An exposed protein surface that mixes oily, aromatic and charged groups poses a chemical problem: a binder must cover the nonpolar patches while offering partners to the polar groups it takes away from water. Here that surface spans strands, helices and loops of a Crp/Fnr family transcriptional regulator from Catalimonadaceae, and the binder is a 73-residue miniprotein. All structures and outcomes below are computed predictions, and none is an experimental measurement.

Target sequence: MNAILSTLPAWSIDSGKKRFAPSGLNHLQHDYEVVTYPKGHILFQEGHSPWGLYFIQKGKVKLYKYGSDGKEQIIRIAGDQEFLGYTALLNDMKYHVSAAIIQDAMLTFIPRQDFLDTFGKDSQVAQHFTHLLCRDLVETEQRLVAQAYRPVRGRLAEALLSLDNLYEQQDSDEESFIKLSRHDLASFLGTAKETVIRLLSEFKSENLITTDGQLISVLNPQGLLRISQMYE

Starting binder: MSDDEELSPEEILEAFARRPGFRFRVVEPPPGELPGPSDPDDPRFPAWLKRHPNYERYLSYLLPAQRRRAEEA

A model of the two together, with the target as the first chain:
């Protein structure tokens, strides 16, 4: 816990004592909030109207939709240093996905008007979010094809590699640890929880991963990569 | 060109911090206190906001329909 706080930029921890050039708004108490949310908290829901942008200082958030059968499909898992909610803000629309905290999180809130004003005035900010939108589109297209044609075993191998990378940025110099429930992993893959449990057991017996409760450690990333590429 | 010229996410946040009229304050809740609703369309949000020490600031961020519901609570 303390090591994570020591890695945050000083300005992200300080109270509103940092002063930028006066603009006639000095009497307003416009501070962004950095709020801790526990696992399970619903950050926003599909069909609701965005009021601002979220930034993950630490933690993990799932973006998801429900299918017609009531089963959850996870669209993306976002981690440290990622923004959430820019698509709906930039397209002036209601949320097209829901967001929920899956690992205790510390989030920064940026009000809608401040985000849109800065986006409109700063070309580097605009370029950043444009590239995020393009990345999101490419990733979604790749997952669409994978979900249609690749077997779950290959998709699980790819998912574990992606999650290993996402969790690598925690405060450990040692092996990374994926902490994601079997339910959420199944929701990410669009398959039954029992299928995920069986496949994880197979990967464990093949010395590709090890597990401790919900924790998953990747032992052989090249082996998982081969499995993820086997089907084409 | 496309990969190496982008600012990091922290640098983007810093750009917000350096803009006139944009202020940063880290607010940590007291230990053990649960955060309120984060979604202004949550039915519990108006009651939570009414008791929030930054009520007027948050009210100013809301869309018109959300603001009307919050003010009616």
């Amino acid at each position: 816990m303390n090591a994570i706080l020591s890695t945050l930029p000083a300005w992200s921890i300080d109270s509103g004592k940092k002063r930028f050039a006066p603009s006639g708004l000095n009497h307003l108490q416009h501070d962004y909030e950095v709020v801790t949310y526990p696992k399970g908290h619903i950050l926003f829901q599909e069909g609701h109207s965005p009021w601002g942008l979220y930034f993950i200082q630490k933690g993990k958030v799932k973006l998801y939709k429900y299918g017609s059968d009531g089963k959850e499909q996870i669209i993306r898992i976002a981690g440290d240093q990622e923004f959430l909610g820019y698509t709906a803000l930039l397209n002036d629309m209601k949320y097209h996905v829901s967001a929920a905290i899956i690992q205790d999180a510390m989030l920064t809130f940026i009000p809608r008007q401040d985000f849109l004003d800065t986006f409109g005035k700063d070309s580097q900010v605009a370029q950043h979010f444009t590239h995020l939108l393009c990345r999101d589109l490419v990733e979604t297209e790749q997952r669409l094809v994978a979900q249609a044609y690749r077997p779950v075993r290959g998709r699980l191998a790819e998912a574990l590699l992606s999650l290993d990378n996402l969790y690598e940025q925690q405060d450990s110099d040692e092996e990374s640890f994926i902490k994601l429930s079997r339910h959420d992993l199944a929701s990410f893959l669009g398959t039954a929880k029992e299928t995920v449990i069986r496949l994880l057991s197979e990967f464990k017996s093949e010395n590709l991963i090890t597990t401790d409760g919900q924790l998953i450690s990747v032992l052989n990333p090249q082996g998982l990569l081969r499995i993820s590429q086997m089907y084409e | 060109m496309s990969d190496d010229e982008e600012l990091s996410p922290e640098e983007i946040l810093e750009a917000f911090a350096r803009r006139p009229g944009f202020r940063f304050r880290v607010v940590e809740p007291p230990p053990g206190e649960l955060p309120g609703p984060s979604d202004p369309d949550d039915p519990r949000f108006p009651a939570w906001l009414k008791r929030h020490p930054n009520y007027e600031r948050y009210l100013s961020y809301l869309l018109p329909a959300q603001r009307r519901r919050a003010e009616e609570a």

Each mutant is built on the running best and compared with it, beginning with the starting binder. Edits are always in the binder, and the target's residues are marked as such.

What does R57V do? R57, in the binder's third helix, forms a salt bridge with target E33 and a hydrogen bond to the backbone of target D31.

Result: The calculation strongly disfavors it, and no reliable pose emerges. Valine is short and uncharged, so it probably cannot replace arginine's long polar reach.

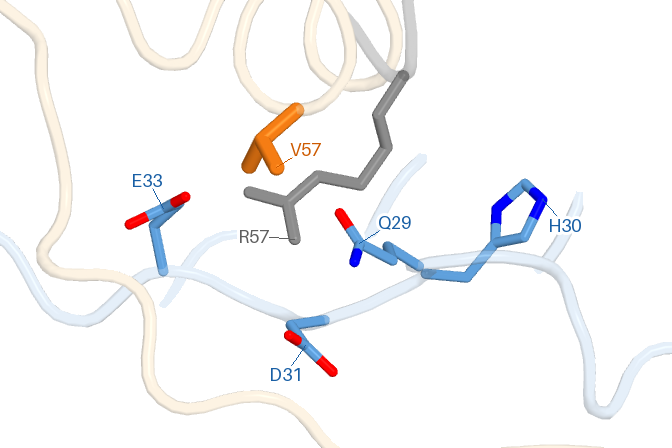
R57V on the earlier pose near target D31 and E33, with the old side chain gray, the new one orange and target residues blue. Only one of the repeated predictions is pictured each time, with dashes for its possible hydrogen bonds; the discussion ignores those that don't recur across predictions.

How does D39E fare? Loop residue D39 rests against target F44 and H48, hydrogen bonding to H48 and the backbone of target Q45.

Result: This mutant is heavily disfavored, with no dependable placement on the target. The charge is unchanged, which suggests that the extra methylene pushes the carboxylate out of a closely fitted site.

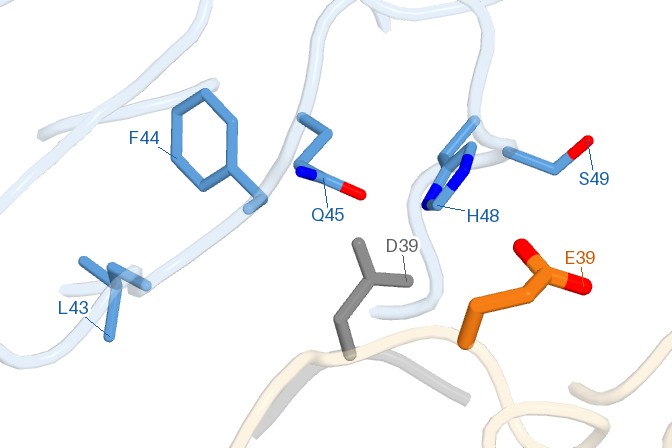
D39E on the earlier pose, beside target F44, Q45 and H48.

What follows from P9Y? P9, in the first helix, lies against target F55 and Q81.

Result: The calculation has no preference. Tyrosine touches the same residues in a shifted pose. Binder R19 gains a salt bridge to target D31, while binder S38 loses hydrogen bonds to the target backbone. The position appears to have room for a larger ring without profiting from it.

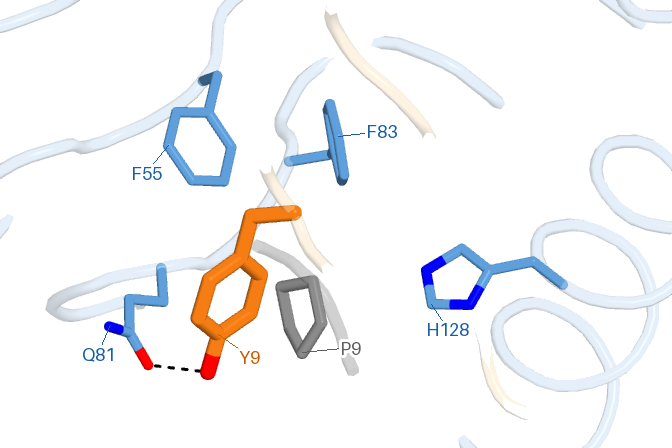
P9Y with target F55, Q81, F83 and H128.

What about A15I/V27A? A15, in the first helix, only grazes target D122 and V125, while V27, just past the binder's strand, leans on target E33.

Result: The pair is disfavored by the calculation, and its pose is uncertain. Isoleucine may crowd the helix face, or alanine may remove useful packing. The two effects cannot be separated.

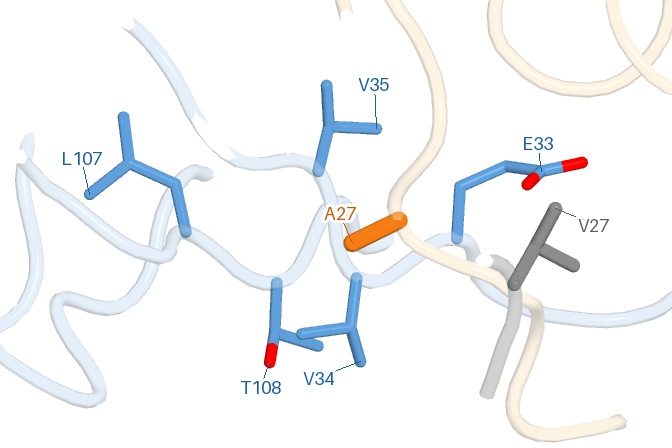
V27A on the earlier pose, near target E33, V34 and V35.

How does L13E/R23Q compare? L13, in the first helix, contacts target F55 and F83. Loop residue R23 pairs its backbone with that of target Y32.

Result: It is neither favored nor disfavored. The pose shifts, and binder E13 lies against target I4, F55 and T108 while hydrogen bonding to target Q57 and T108. Binder Q23 keeps the backbone pairing. Position 13 seems to sit at the rim of the oily patch, within reach of polar partners.

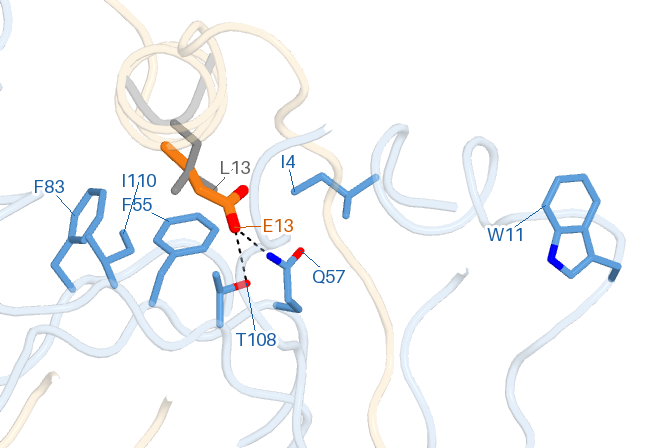
L13E with target I4, F55, Q57 and T108.

What happens with P29E? P29 sits in a loop and just brushes target T36.

Result: The calculation strongly disfavors the edit and settles on no clear pose. So slight a contact does not explain this. Proline may hold the loop in shape, or the added charge may be unwelcome near target E33.

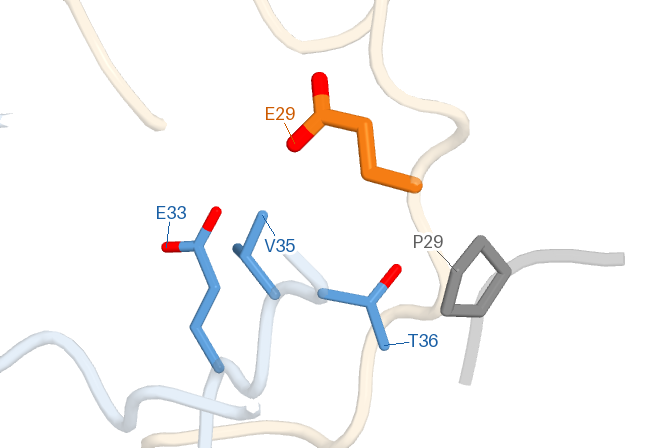
P29E near target E33, V35 and T36.

What is the effect of F24L/V27G? F24, in the binder's strand, rests on target Y32, and V27 contacts target E33.

Result: This mutant is disfavored and cannot be placed with confidence. Leucine gives up an aromatic face, and glycine removes a side chain and loosens the backbone. Both mutants that shrink V27 lose ground, but each carries another edit, so valine's role remains unproven.

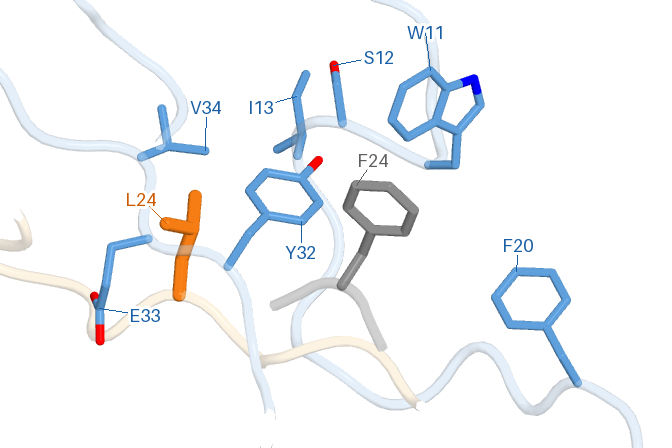
F24L on the earlier pose, near target Y32, E33 and V34.

Where does R25Y/F45A lead? Strand residue R25 forms a salt bridge with target E33, and F45, in the second helix, lies against target W51.

Result: The pair is strongly disfavored by the calculation, which gives no trustworthy pose. Losing either the charge pair or the aromatic contact could be responsible.

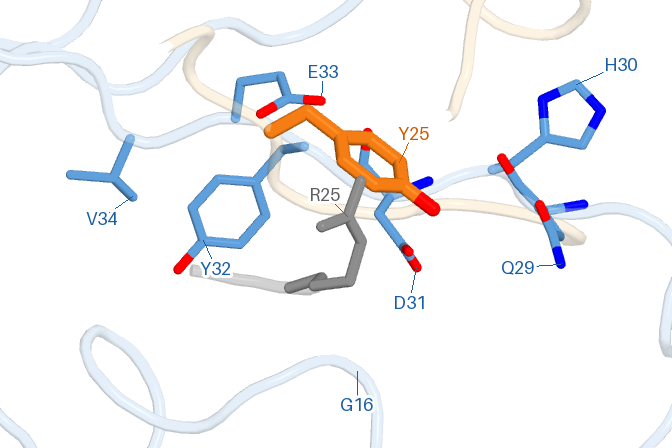
R25Y on the earlier pose, beside target D31, Y32 and E33.

What does Y58N do? Y58, in the third helix, hydrogen bonds to target E33 and packs against both that residue and target W51.

Result: The calculation disfavors it, leaving the pose in doubt. Asparagine can hydrogen bond, but it probably lacks the length and flat surface to serve both target residues.

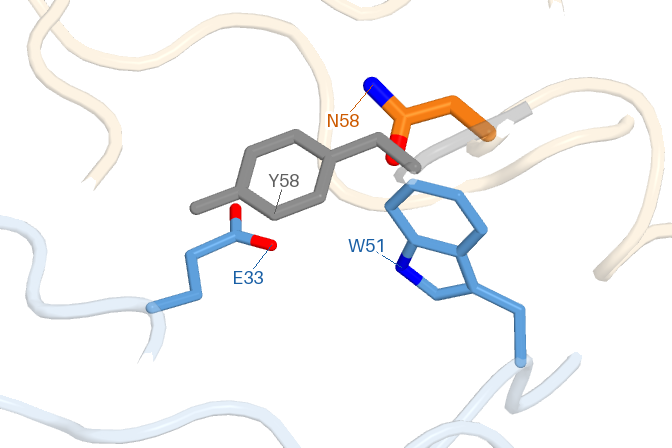
Y58N with target E33 and W51.

How does L13N/L63P fare? L13 contacts target F55 and F83, and loop residue L63 rests against target R112.

Result: The mutant comes out about level with the running best. In a shifted pose, binder N13 has no persistent contact and P63 only skims target P50 and W51. Binder P37 gains contacts with target Y37 and W51, which may compensate. Neither leucine appears essential.

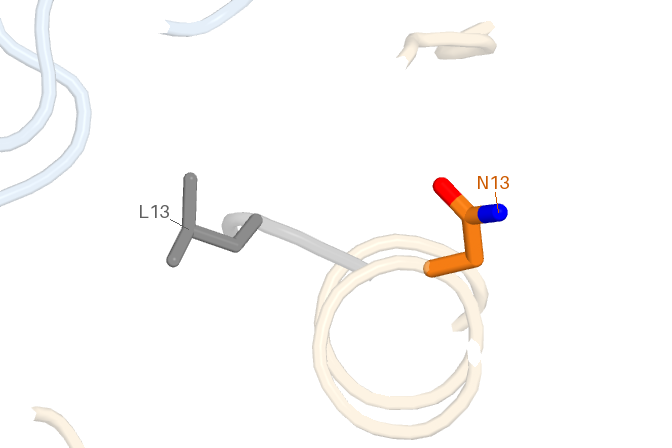
L13N with the old binder laid onto the new pose, and no target residue near enough to draw.

What comes of F16N/R23M? F16, in the first helix, nestles against target I110, F115 and T118. R23 makes its backbone pairing with target Y32.

Result: The calculation disfavors the pair and finds no convincing pose. Since position 23 tolerates glutamine, the likelier cause is a small polar amide facing an oily patch at position 16, though methionine is not tested alone.

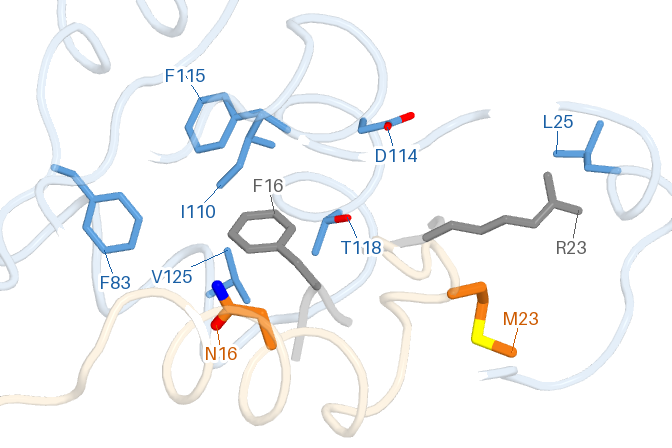
F16N/R23M on the earlier pose, with target F83, I110, F115 and T118.

What about P20Y/F22S? Neither P20, at the end of the first helix, nor F22, in the following loop, makes lasting contact with the target.

Result: The pair is favored by the calculation and becomes the running best. The pose shifts. Binder Y20 lies against target H27 and D114 and hydrogen bonds to target D117, while binder S22 bonds to the backbone of target H30 and touches target Y32. Binder R19 also gains a salt bridge to target D117, although binder S38 loses some contacts. Hydroxyl groups plausibly suit this polar edge, and removing proline may let the helix settle differently. The credit belongs to the edits jointly.

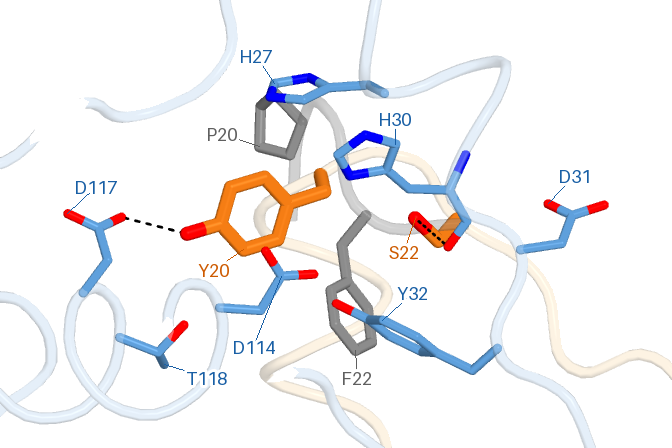
P20Y/F22S with the old binder laid onto the new pose, near target H27, H30, Y32, D114 and D117.

What happens with P37W? In the running best, loop residue P37 packs against target W51 and F109, and its backbone hydrogen bonds to target Y37 and Y54.

Result: The calculation heavily disfavors this edit. Tryptophan contacts only target H41, and nearby binder P35 loses its hold on target Y37 and H41. The indole is probably too bulky for proline's place and displaces the loop.

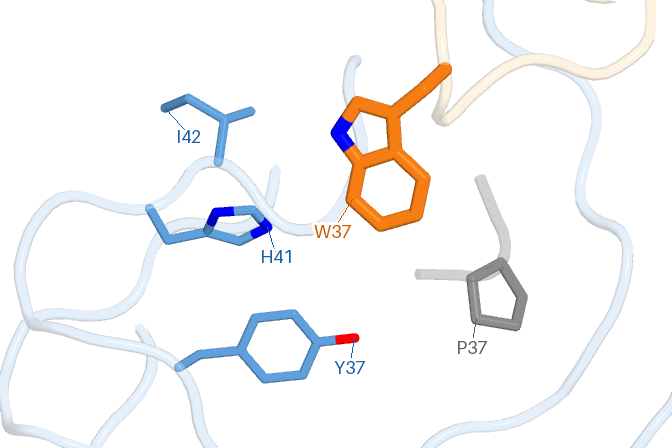
P37W with the old binder laid onto the new pose, beside target Y37, H41 and I42.

How does F16L/Y58Q compare? F16 now touches target Y32, L53, I110, F115, T118, V125 and F129, with a backbone hydrogen bond to Y32. Y58 still spans target E33 and W51.

Result: It is disfavored. Binder L16 reaches only target F115 and T118. Binder Q58 keeps the hydrogen bond to target E33 but loses the packing. Both changes suggest that ring surface matters, in line with the earlier asparagines, although their shares are unknown.

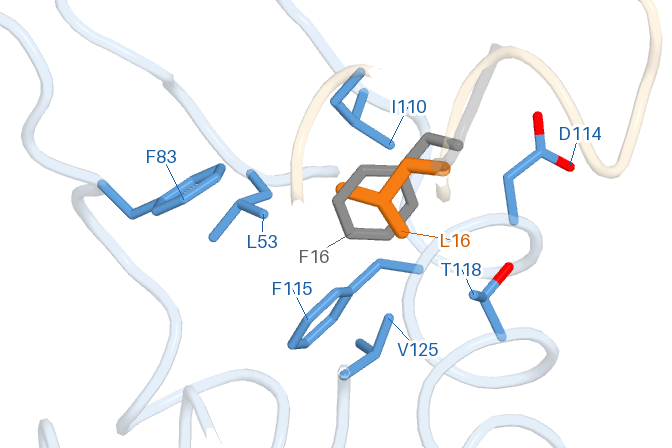
F16L with target L53, I110, F115, T118 and V125.

What follows from A17M/R25W? A17, in the first helix, touches target Y32. R25 pairs its backbone with target Y32 and V34.

Result: This mutant is strongly disfavored by the calculation. Binder W25 keeps the pairing, and M17 reaches target L25, H30 and Y32. However, the pose shifts, binder F16 loses target Y32, and binder S22 loses its bond to target H30. Methionine may wedge the helix away, or tryptophan may suit the acidic strand poorly. Neither aromatic replacement of R25 is tested alone.

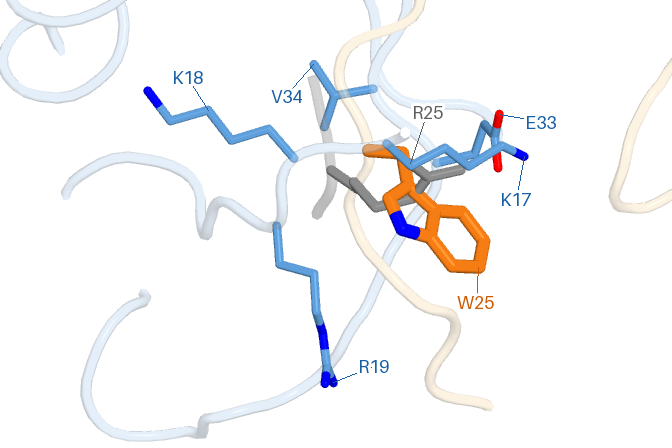
R25W with the old binder laid onto the new pose, near target K18, E33 and V34.

What does H52R do? Loop residue H52 hydrogen bonds to target E33.

Result: The calculation favors it, and it joins P20Y/F22S in the running best. Arginine makes no stable target contact. Elsewhere, binder S38 regains contacts with target Y37 and L43, while binder P35 and P37 lose some of theirs. The contacts do not clearly explain the gain, which might come from longer-range attraction to the acidic strand or from changes within the binder.

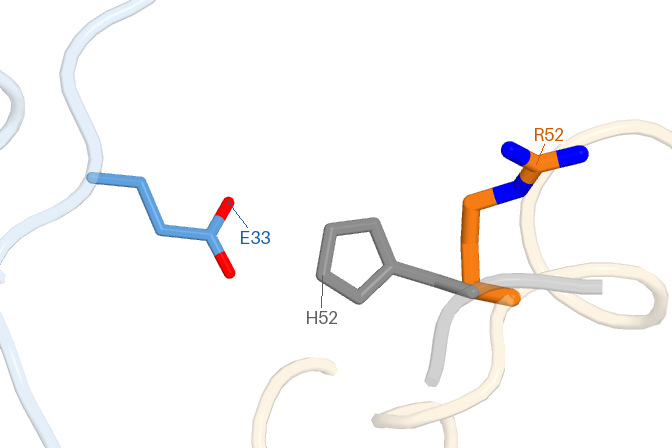
H52R with target E33.

What is the effect of E6P/Y20H? E6, in the loop before the first helix, hardly touches target H131. Y20 lies against target D114 and hydrogen bonds to target D117.

Result: The calculation is essentially indifferent, so the running best stands. Binder P6 makes no lasting contact. Binder H20 packs against target D114 and D117 and hydrogen bonds to target T118 and the D114 backbone. Another polar ring can apparently do tyrosine's job.

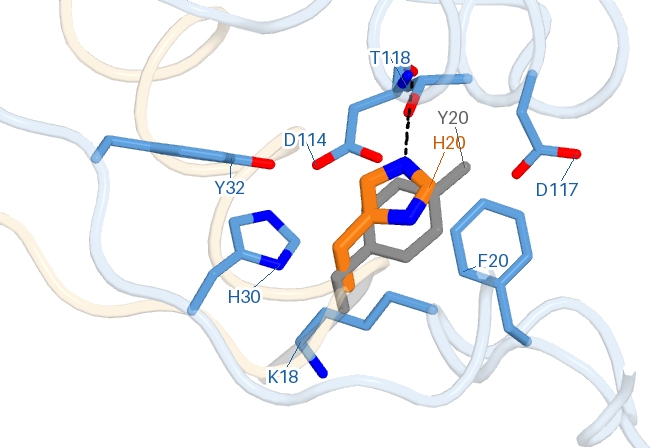
Y20H with target D114, D117 and T118.

How does I12V fare? I12, in the first helix, sits against target F83, V125, H128 and F129.

Result: The edit is neither favored nor disfavored, and is not kept. Valine touches the same residues, suggesting that a slightly smaller branched side chain covers this patch adequately.

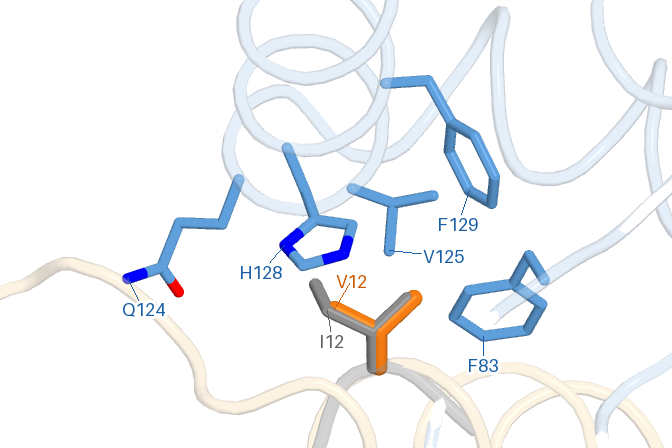
I12V with target F83, V125, H128 and F129.

The overall best design carries P20Y/F22S/H52R. The calculation strongly favors it over the start and predicts its interface with confidence.

Final binder: MSDDEELSPEEILEAFARRYGSRFRVVEPPPGELPGPSDPDDPRFPAWLKRRPNYERYLSYLLPAQRRRAEEA

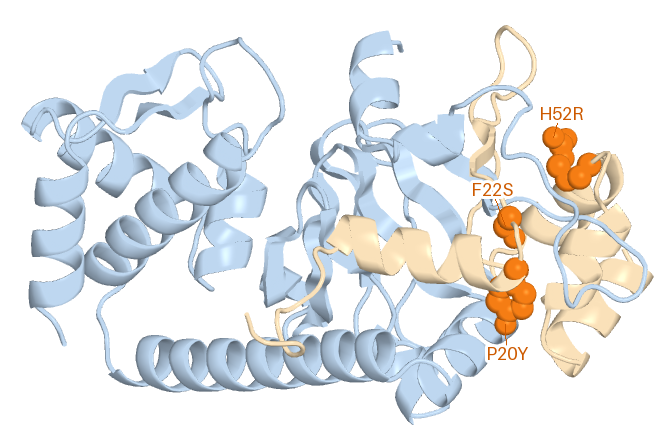
The whole final complex, with the target pale blue, the binder pale orange and the side chains that differ from the start as orange spheres.

What does this target want from a binder? The predictions favor a nonpolar helix face over the patch around target F83, I110, F115 and F129, with phenylalanine at binder position 16 and isoleucine or valine at 12. Binder positions 9 and 13 are more forgiving. At the polar edge near target H30, D114 and D117, they favor tyrosine or histidine at 20 together with serine at 22.

Along target D31 to V34, the favored design pairs backbones through binder residues 23, 25 and 27 and supplies positive charge. Binder R57 has direct support, as does R52 despite its lack of steady contact, while the evidence for F24, R25 and V27 comes only from paired edits. Binder Y58 offers both a hydroxyl for target E33 and a ring for target W51, and the short carboxylate of binder D39 fits beside target Q45 and H48.

The predictions argue against lengthening D39, putting glutamate at P29 or a bulky ring at P37, shortening R57 to valine, and trading the aromatic rings at 16 and 58 for smaller side chains.